A valine on an exposed strand marked the centre of the site, offering its backbone to a strand of the binder. It belonged to a Bacillota protein containing a ribosomal protein eL8/eL30/eS12/Gadd45 domain, the target of a 68-residue minibinder. All structures and binding changes here were computed, and none was checked by experiment.

Target sequence: MNKILSALGLANKAGALAVGTNNVLAAIKSGKARLVVISSDASENTVKLISDKAGYRGIEVLSLTFSMNEIARALGRQRTSAVAITDDNLLAAFNKQLKADKTAIRQIETEMHH

Starting binder: SPSLPERFRRFADGYGFLPRKNGITMIFSPYYIRENPEKVRRFLEENRENIDPEVRERMLRLIEELEQ

Folding the sequences together gives this model.
């Protein structure tokens, strides 16, 4: 399983993940959301709504390369297009995996560009 | 497959879509950009190697436009 998806699974097990559009919006509104993560196949309306609400509160939004089904499988949950990390420690752990994945992908992309 | 800006052409006015080379995309709404222009500039600088220069230039222009 991809390390980014595994980090979301860890945040979910630790109780540090709001799962689903309504729960994400509630976490944004209450000030609990630290980072929002959206599936690759989320609808235009979902992305617009979440990014607007998150943006108003200064919360960053990432769109992943994983579908709703891939995220659901990593979480052991029903399909979801959006999750929010709600804990600073789990956010730091997630960002560490995001940084590591960026490094690995950059090496591969450099080889493919030749 | 179409990029996020292509998928959102109808709603993309004022939005910053910053795809990294691995395909993970940071999405900046106009609300975020207006309130946090220096954070967006810092993100562009910190990720200079991972963002297409043309995308970076478009984002810098967008930030300036929204600051007015």

Binder T25 and I27 made backbone hydrogen bonds with target S63 and V61, while binder F8, F11, Y31 and Y32 lay against the target's E44–E60 stretch. Each round edited the best binder so far, called the reference.

## Round 1: R7Y, I27W

The predicted binding change for R7Y with I27W was a large decrease. Binder R7 had hydrogen-bonded to the backbone of target S40 and A42, and I27 had rested on target V61 and S63. The variant could not be placed reliably. Tryptophan may have fitted the paired strands poorly, but either edit could have been responsible.

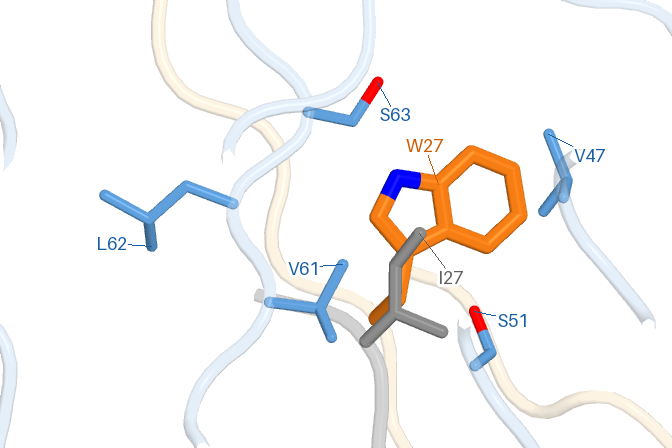
I27W, with the old side chain gray, the new one orange, and target V47, S51 and V61–S63 blue. Dashes in these pictures mark polar contacts in a single prediction; the text counts only contacts that most of the models share.

## Round 2: S29Q, Y32Q

With S29Q and Y32Q, predicted binding weakened sharply. Binder S29 had hydrogen-bonded to the backbone of target S51, and Y32 had covered target G55, G58, I59 and E60. No dependable pose emerged. Glycines leave backbone exposed for a ring to lie on, a role glutamine may have filled badly, though neither edit was isolated.

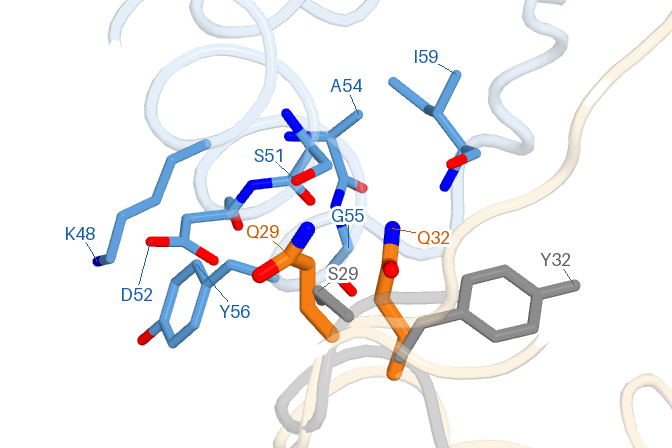
Y32Q and S29Q, overlaid on the earlier pose, near target S51, G55 and I59.

## Round 3: F28Y

F28Y moved predicted affinity up. Binder F28 had made no consistent target contact, whereas tyrosine hydrogen-bonded to target E60. The added hydroxyl probably gave that carboxylate a partner while preserving the ring. This variant became the reference.

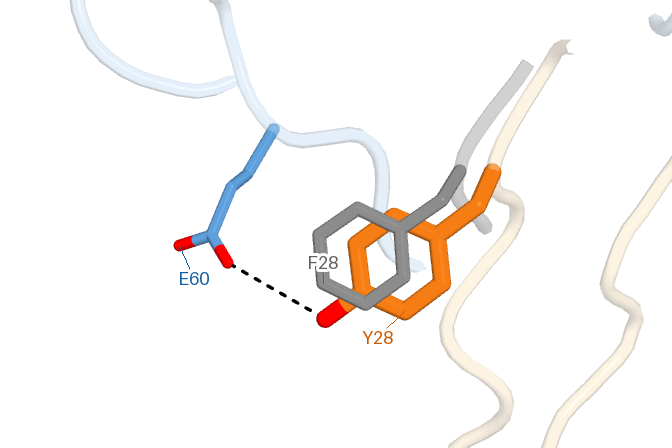
F28Y beside target E60.

## Round 4: R20E, K21E, E46L

With R20E, K21E and E46L, the binder ranked far below the reference in predicted binding. Binder R20 had only grazed target L62 and L98, and the other two positions had no lasting contacts. The variant's placement was uncertain, and those sparse contacts did not explain the loss.

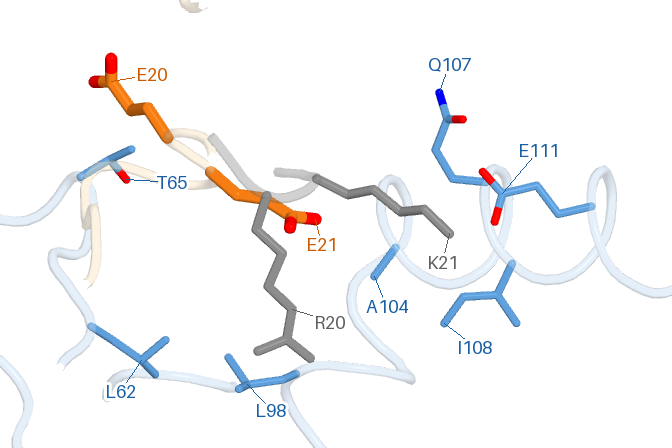
K21E and R20E, overlaid on the earlier pose, near target L62, L98 and E111.

## Round 5: Y15E, M26P, P37R

The sequence containing Y15E, M26P and P37R was predicted to bind far more loosely. Binder Y15 had hydrogen-bonded to target D52, M26 had lain against target E60 and L62, and P37 had no regular partner. No convincing complex formed in the model. Glutamate might have repelled D52, and proline, lacking a backbone NH, might have disrupted the binder's strand.

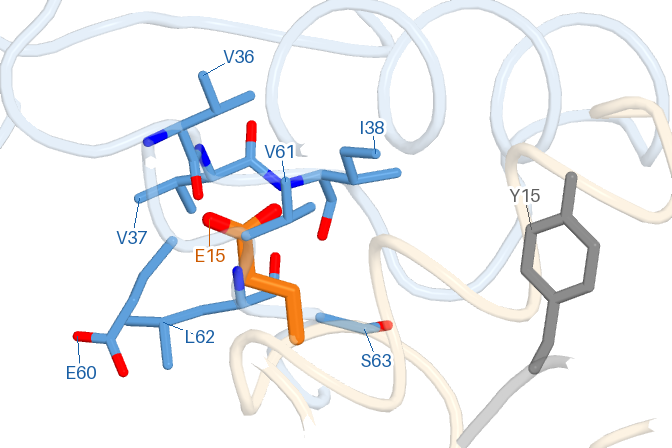
Y15E, overlaid on the earlier pose, with target V36–I38 and E60–S63.

## Round 6: Y15N, K21M, M26Q

For Y15N, K21M and M26Q, the computed change in binding was a steep drop, with no trustworthy pose. At binder position 15, asparagine may have been too short to reach target D52, while glutamine at 26 offered target L62 a more polar neighbour. Binder K21 had no stable contact to lose. The effects could not be separated.

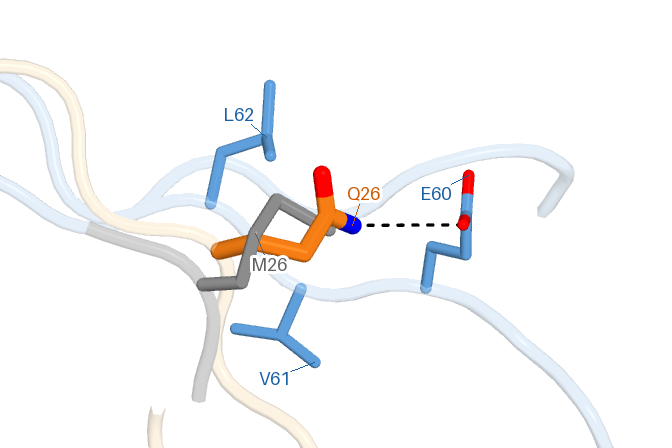
M26Q beside target E60, V61 and L62.

## Round 7: F8L, E46S

With F8L and E46S, modelled binding weakened. Binder F8 had touched target E44 and V47, but the smaller leucine reached only V47. Binder position 46 made no steady contact in either form, so lost ring coverage was the likelier, though unproven, cause.

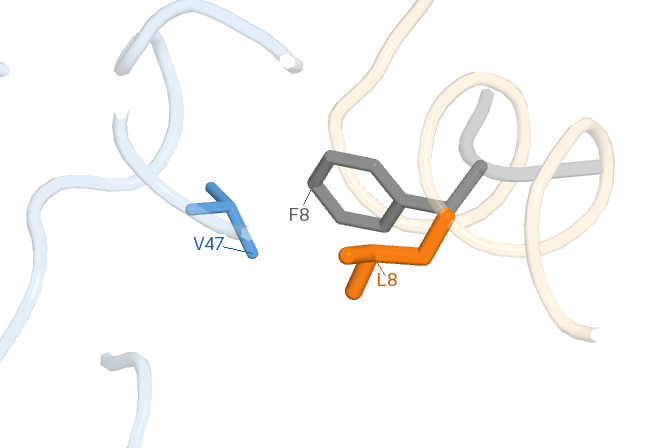
F8L beside target V47, with the old binder overlaid on the new pose.

## Round 8: R9E

R9E sent predicted affinity down. Neither arginine nor glutamate at this binder loop position engaged the target consistently, so contacts did not explain the cost of reversing the charge.

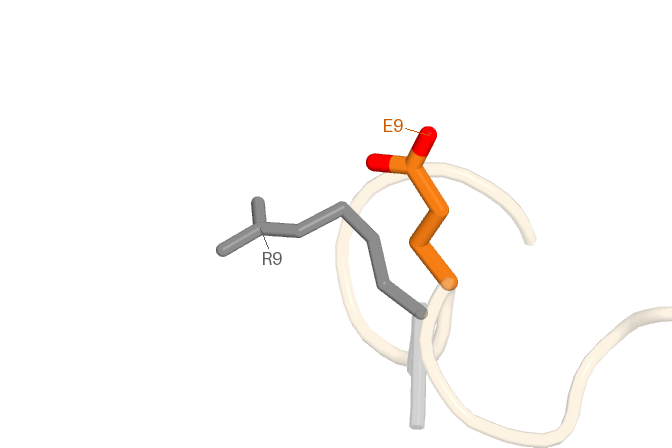
R9E, with no target residue close enough to draw.

## Round 9: I27F

With I27F, the binder was expected to rank far below the reference. Binder I27 had nestled against target V47, V61 and S63 while pairing with the V61 backbone. This edit alone left the pose unresolved, suggesting a need for isoleucine's compact shape, whose branch next to the backbone suits strands.

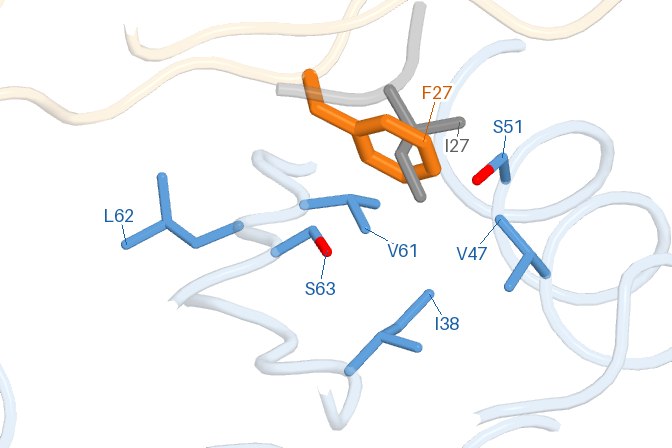
I27F among target I38, V47, S51 and V61–S63.

## Round 10: Y15R

The sequence containing Y15R was predicted to bind much more loosely. Arginine could in principle have replaced the binder tyrosine's hydrogen bond to target D52 with a salt bridge, yet no reliable pose appeared. Opposite charge was apparently no substitute for a hydroxyl held on a rigid ring.

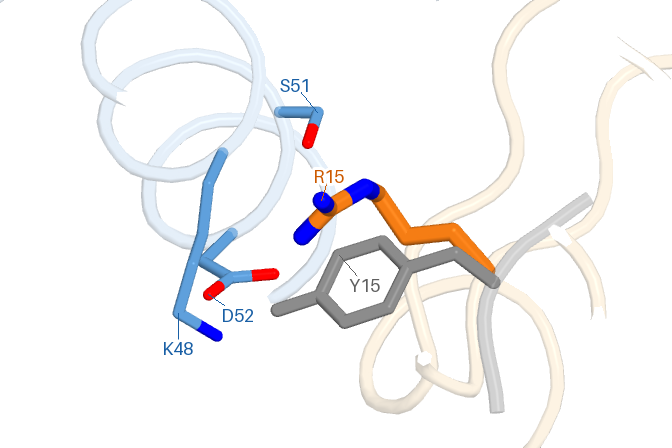
Y15R beside target K48, S51 and D52.

## Round 11: I27Y

The predicted effect of I27Y was a large decrease in binding. Isoleucine's fit against target V47, V61 and S63 gave way to an uncertain placement. As with phenylalanine, a ring seemed ill suited to this part of the binder's strand.

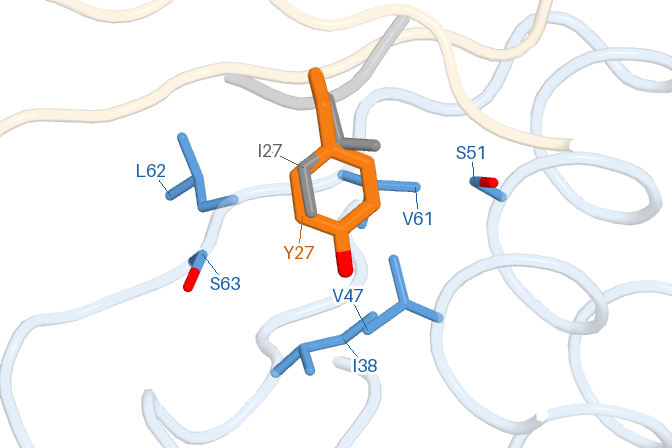
I27Y, overlaid on the earlier pose, near target V47, V61 and S63.

## Round 12: R9E, R10K, R20L

With R9E, R10K and R20L, predicted binding improved. The pose shifted, and binder L20 settled against target I105, where arginine had only brushed target L62 and L98. Binder K10 gave up arginine's salt bridge to target E44, and E9 still had no partner. Binder F11 also lost contact with target V47, and Y28 its bond to target E60.

The new hydrophobic contact may have outweighed these losses, but R20L was not tested alone. All three edits entered the reference, including R9E, which had been unfavourable by itself.

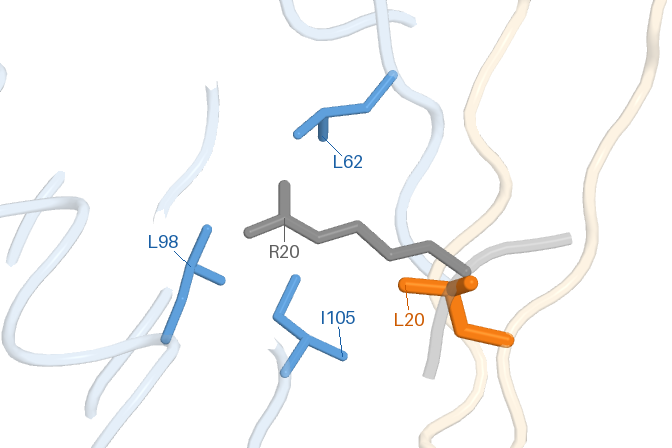
R20L beside target L62, L98 and I105.

## Round 13: I27M, E46S

I27M with E46S brought computed affinity far down. In the new reference, binder I27 had contacted target V47 and V61, and E46 had leaned on target R106. The variant found no clear pose. Flexible methionine lacked isoleucine's branch, although shortening E46 could also have mattered.

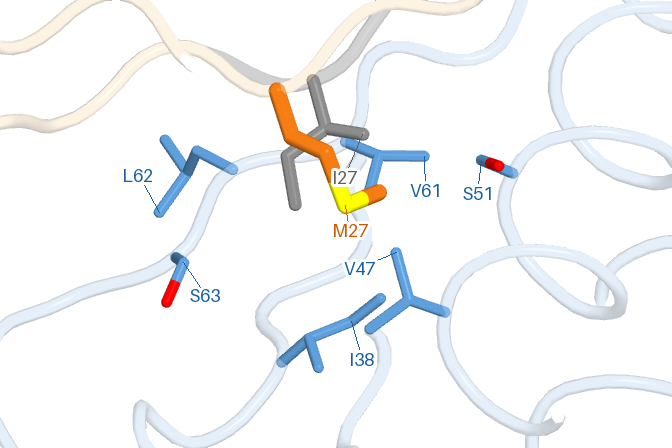
I27M, overlaid on the earlier pose, near target V47, V61 and S63.

## Round 14: R7I, Y32F, N36E

With R7I, Y32F and N36E, the binder fell far below the reference in predicted binding and could not be positioned with confidence. Isoleucine's side chain could not reproduce binder R7's hydrogen bonds to target S40 and A42. Y32F removed the hydroxyl from the ring covering target G55 and G58–E60, and N36E added charge near G58. Any of these might have contributed.

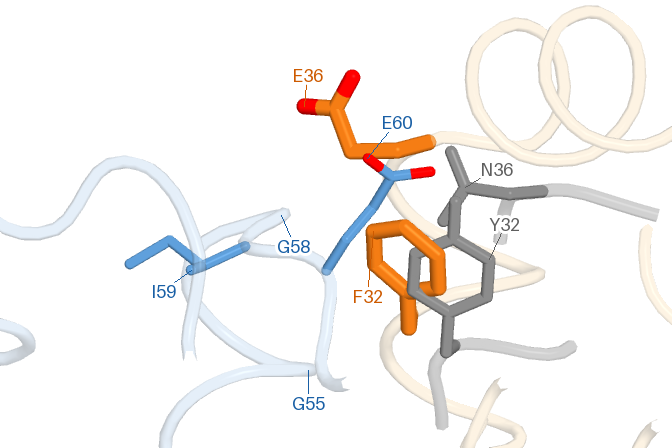
Y32F and N36E beside target G55 and G58–E60.

## Round 15: R7I, Y15F, I27L

The sequence containing R7I, Y15F and I27L was modelled as binding far more loosely. Binder I7 touched target E44 instead of bonding to S40 and A42. Binder F15 lay against target K48, S51 and D52 without the hydrogen bond, and L27 kept target V61 but lost V47.

Elsewhere, binder F8 left target E44, and N22 moved from target T103 to K102. Nonpolar contact seemingly failed to repay the lost hydrogen bonds and fit, though no single edit could be blamed.

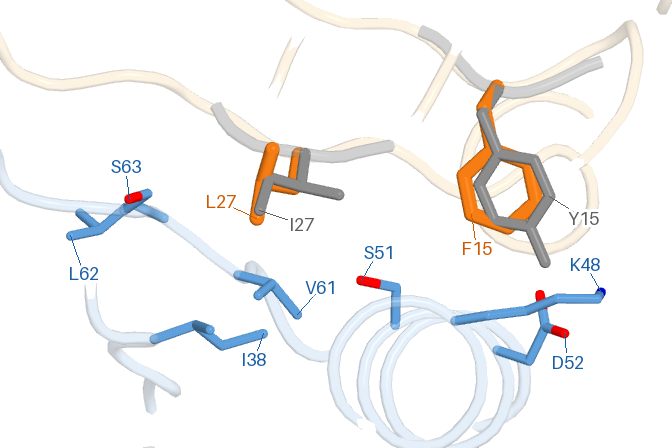
I27L and Y15F near target K48, S51, D52 and V61.

## Round 16: Y32L

The computed binding change for Y32L was a large decrease. Binder L32 retained target G55 and G58 but lost I59 and E60. As the pose shifted, binder K39 gained target G58 and E60, while binder R7, F8 and L20 lost target A42, E44 and I105, respectively. The broad tyrosine had probably helped seat the whole binder.

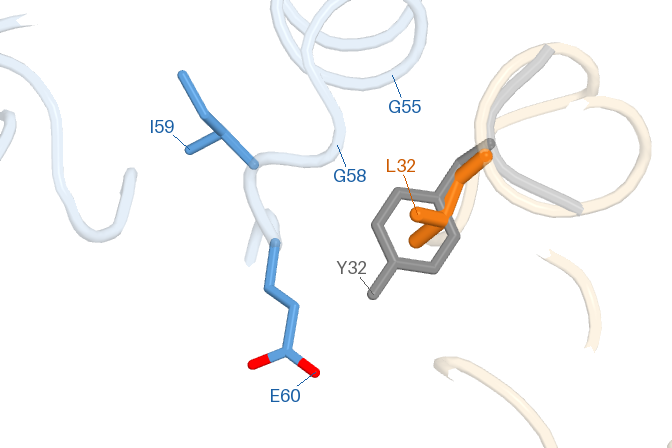
Y32L beside target G55 and G58–E60.

## Round 17: I24F, N47W

With I24F and N47W, predicted binding improved greatly. Binder I24 had touched target L62, L64, L98 and I105; phenylalanine gave up I105 but added I4, T65 and F66. On the binder's second helix, W47 traded asparagine's hydrogen bond to the backbone of target R106 for contact with N95, L98 and K99.

The pose shifted, moving binder L20 from target I105 to L98. Binder N22 exchanged packing on target T103 for packing and a hydrogen bond with D101, and I27 lost target V47. The two rings probably covered the hydrophobic surface around L98 more fully, though their shares were unknown. Both were kept.

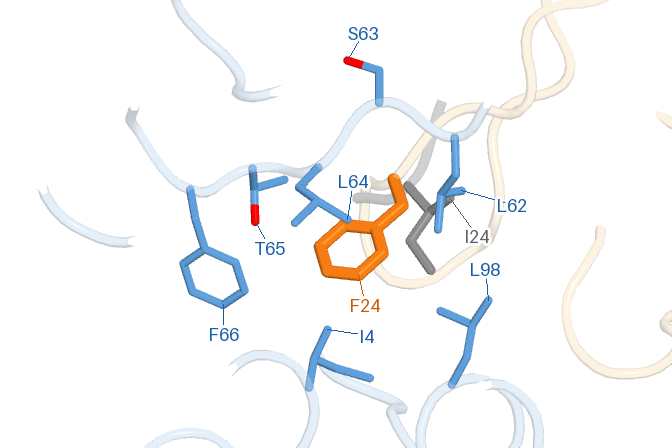
I24F among target I4, L62–F66 and L98.

## What the target wanted

The round 17 design was the best overall, carrying R9E, R10K, R20L, I24F, F28Y and N47W. It was predicted to bind far better than the start, with a confidently modelled interface in which binder Y28 again bonded to target E60.

Final binder: SPSLPERFEKFADGYGFLPLKNGFTMIYSPYYIRENPEKVRRFLEEWRENIDPEVRERMLRLIEELEQ

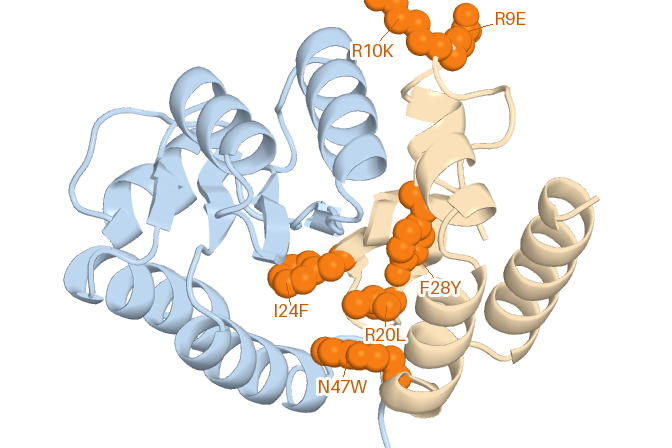
The final complex, with the target pale blue, the binder pale orange and side chains changed from the start as orange spheres.

The predictions favoured a binder strand paired through T25 and I27 with target S63 and V61, keeping isoleucine at 27. They also favoured three binder tyrosines: Y15 bonding to target D52, Y28 bonding to target E60, and Y32 lying over target G55 and G58. On the surface around target L62 and L98, they favoured hydrophobic side chains, namely binder L20, F24 and W47, although each arrived with other edits. Keeping binder R7 for the target's S40 backbone and F8 for its E44 and V47 likewise rested on combined edits.

The clearest things to avoid in the binder were rings at 27, arginine at 15 and leucine at 32. Added bulk was favoured only in places: an isoleucine-to-phenylalanine edit was part of a large predicted gain at 24 and caused a large predicted loss at 27.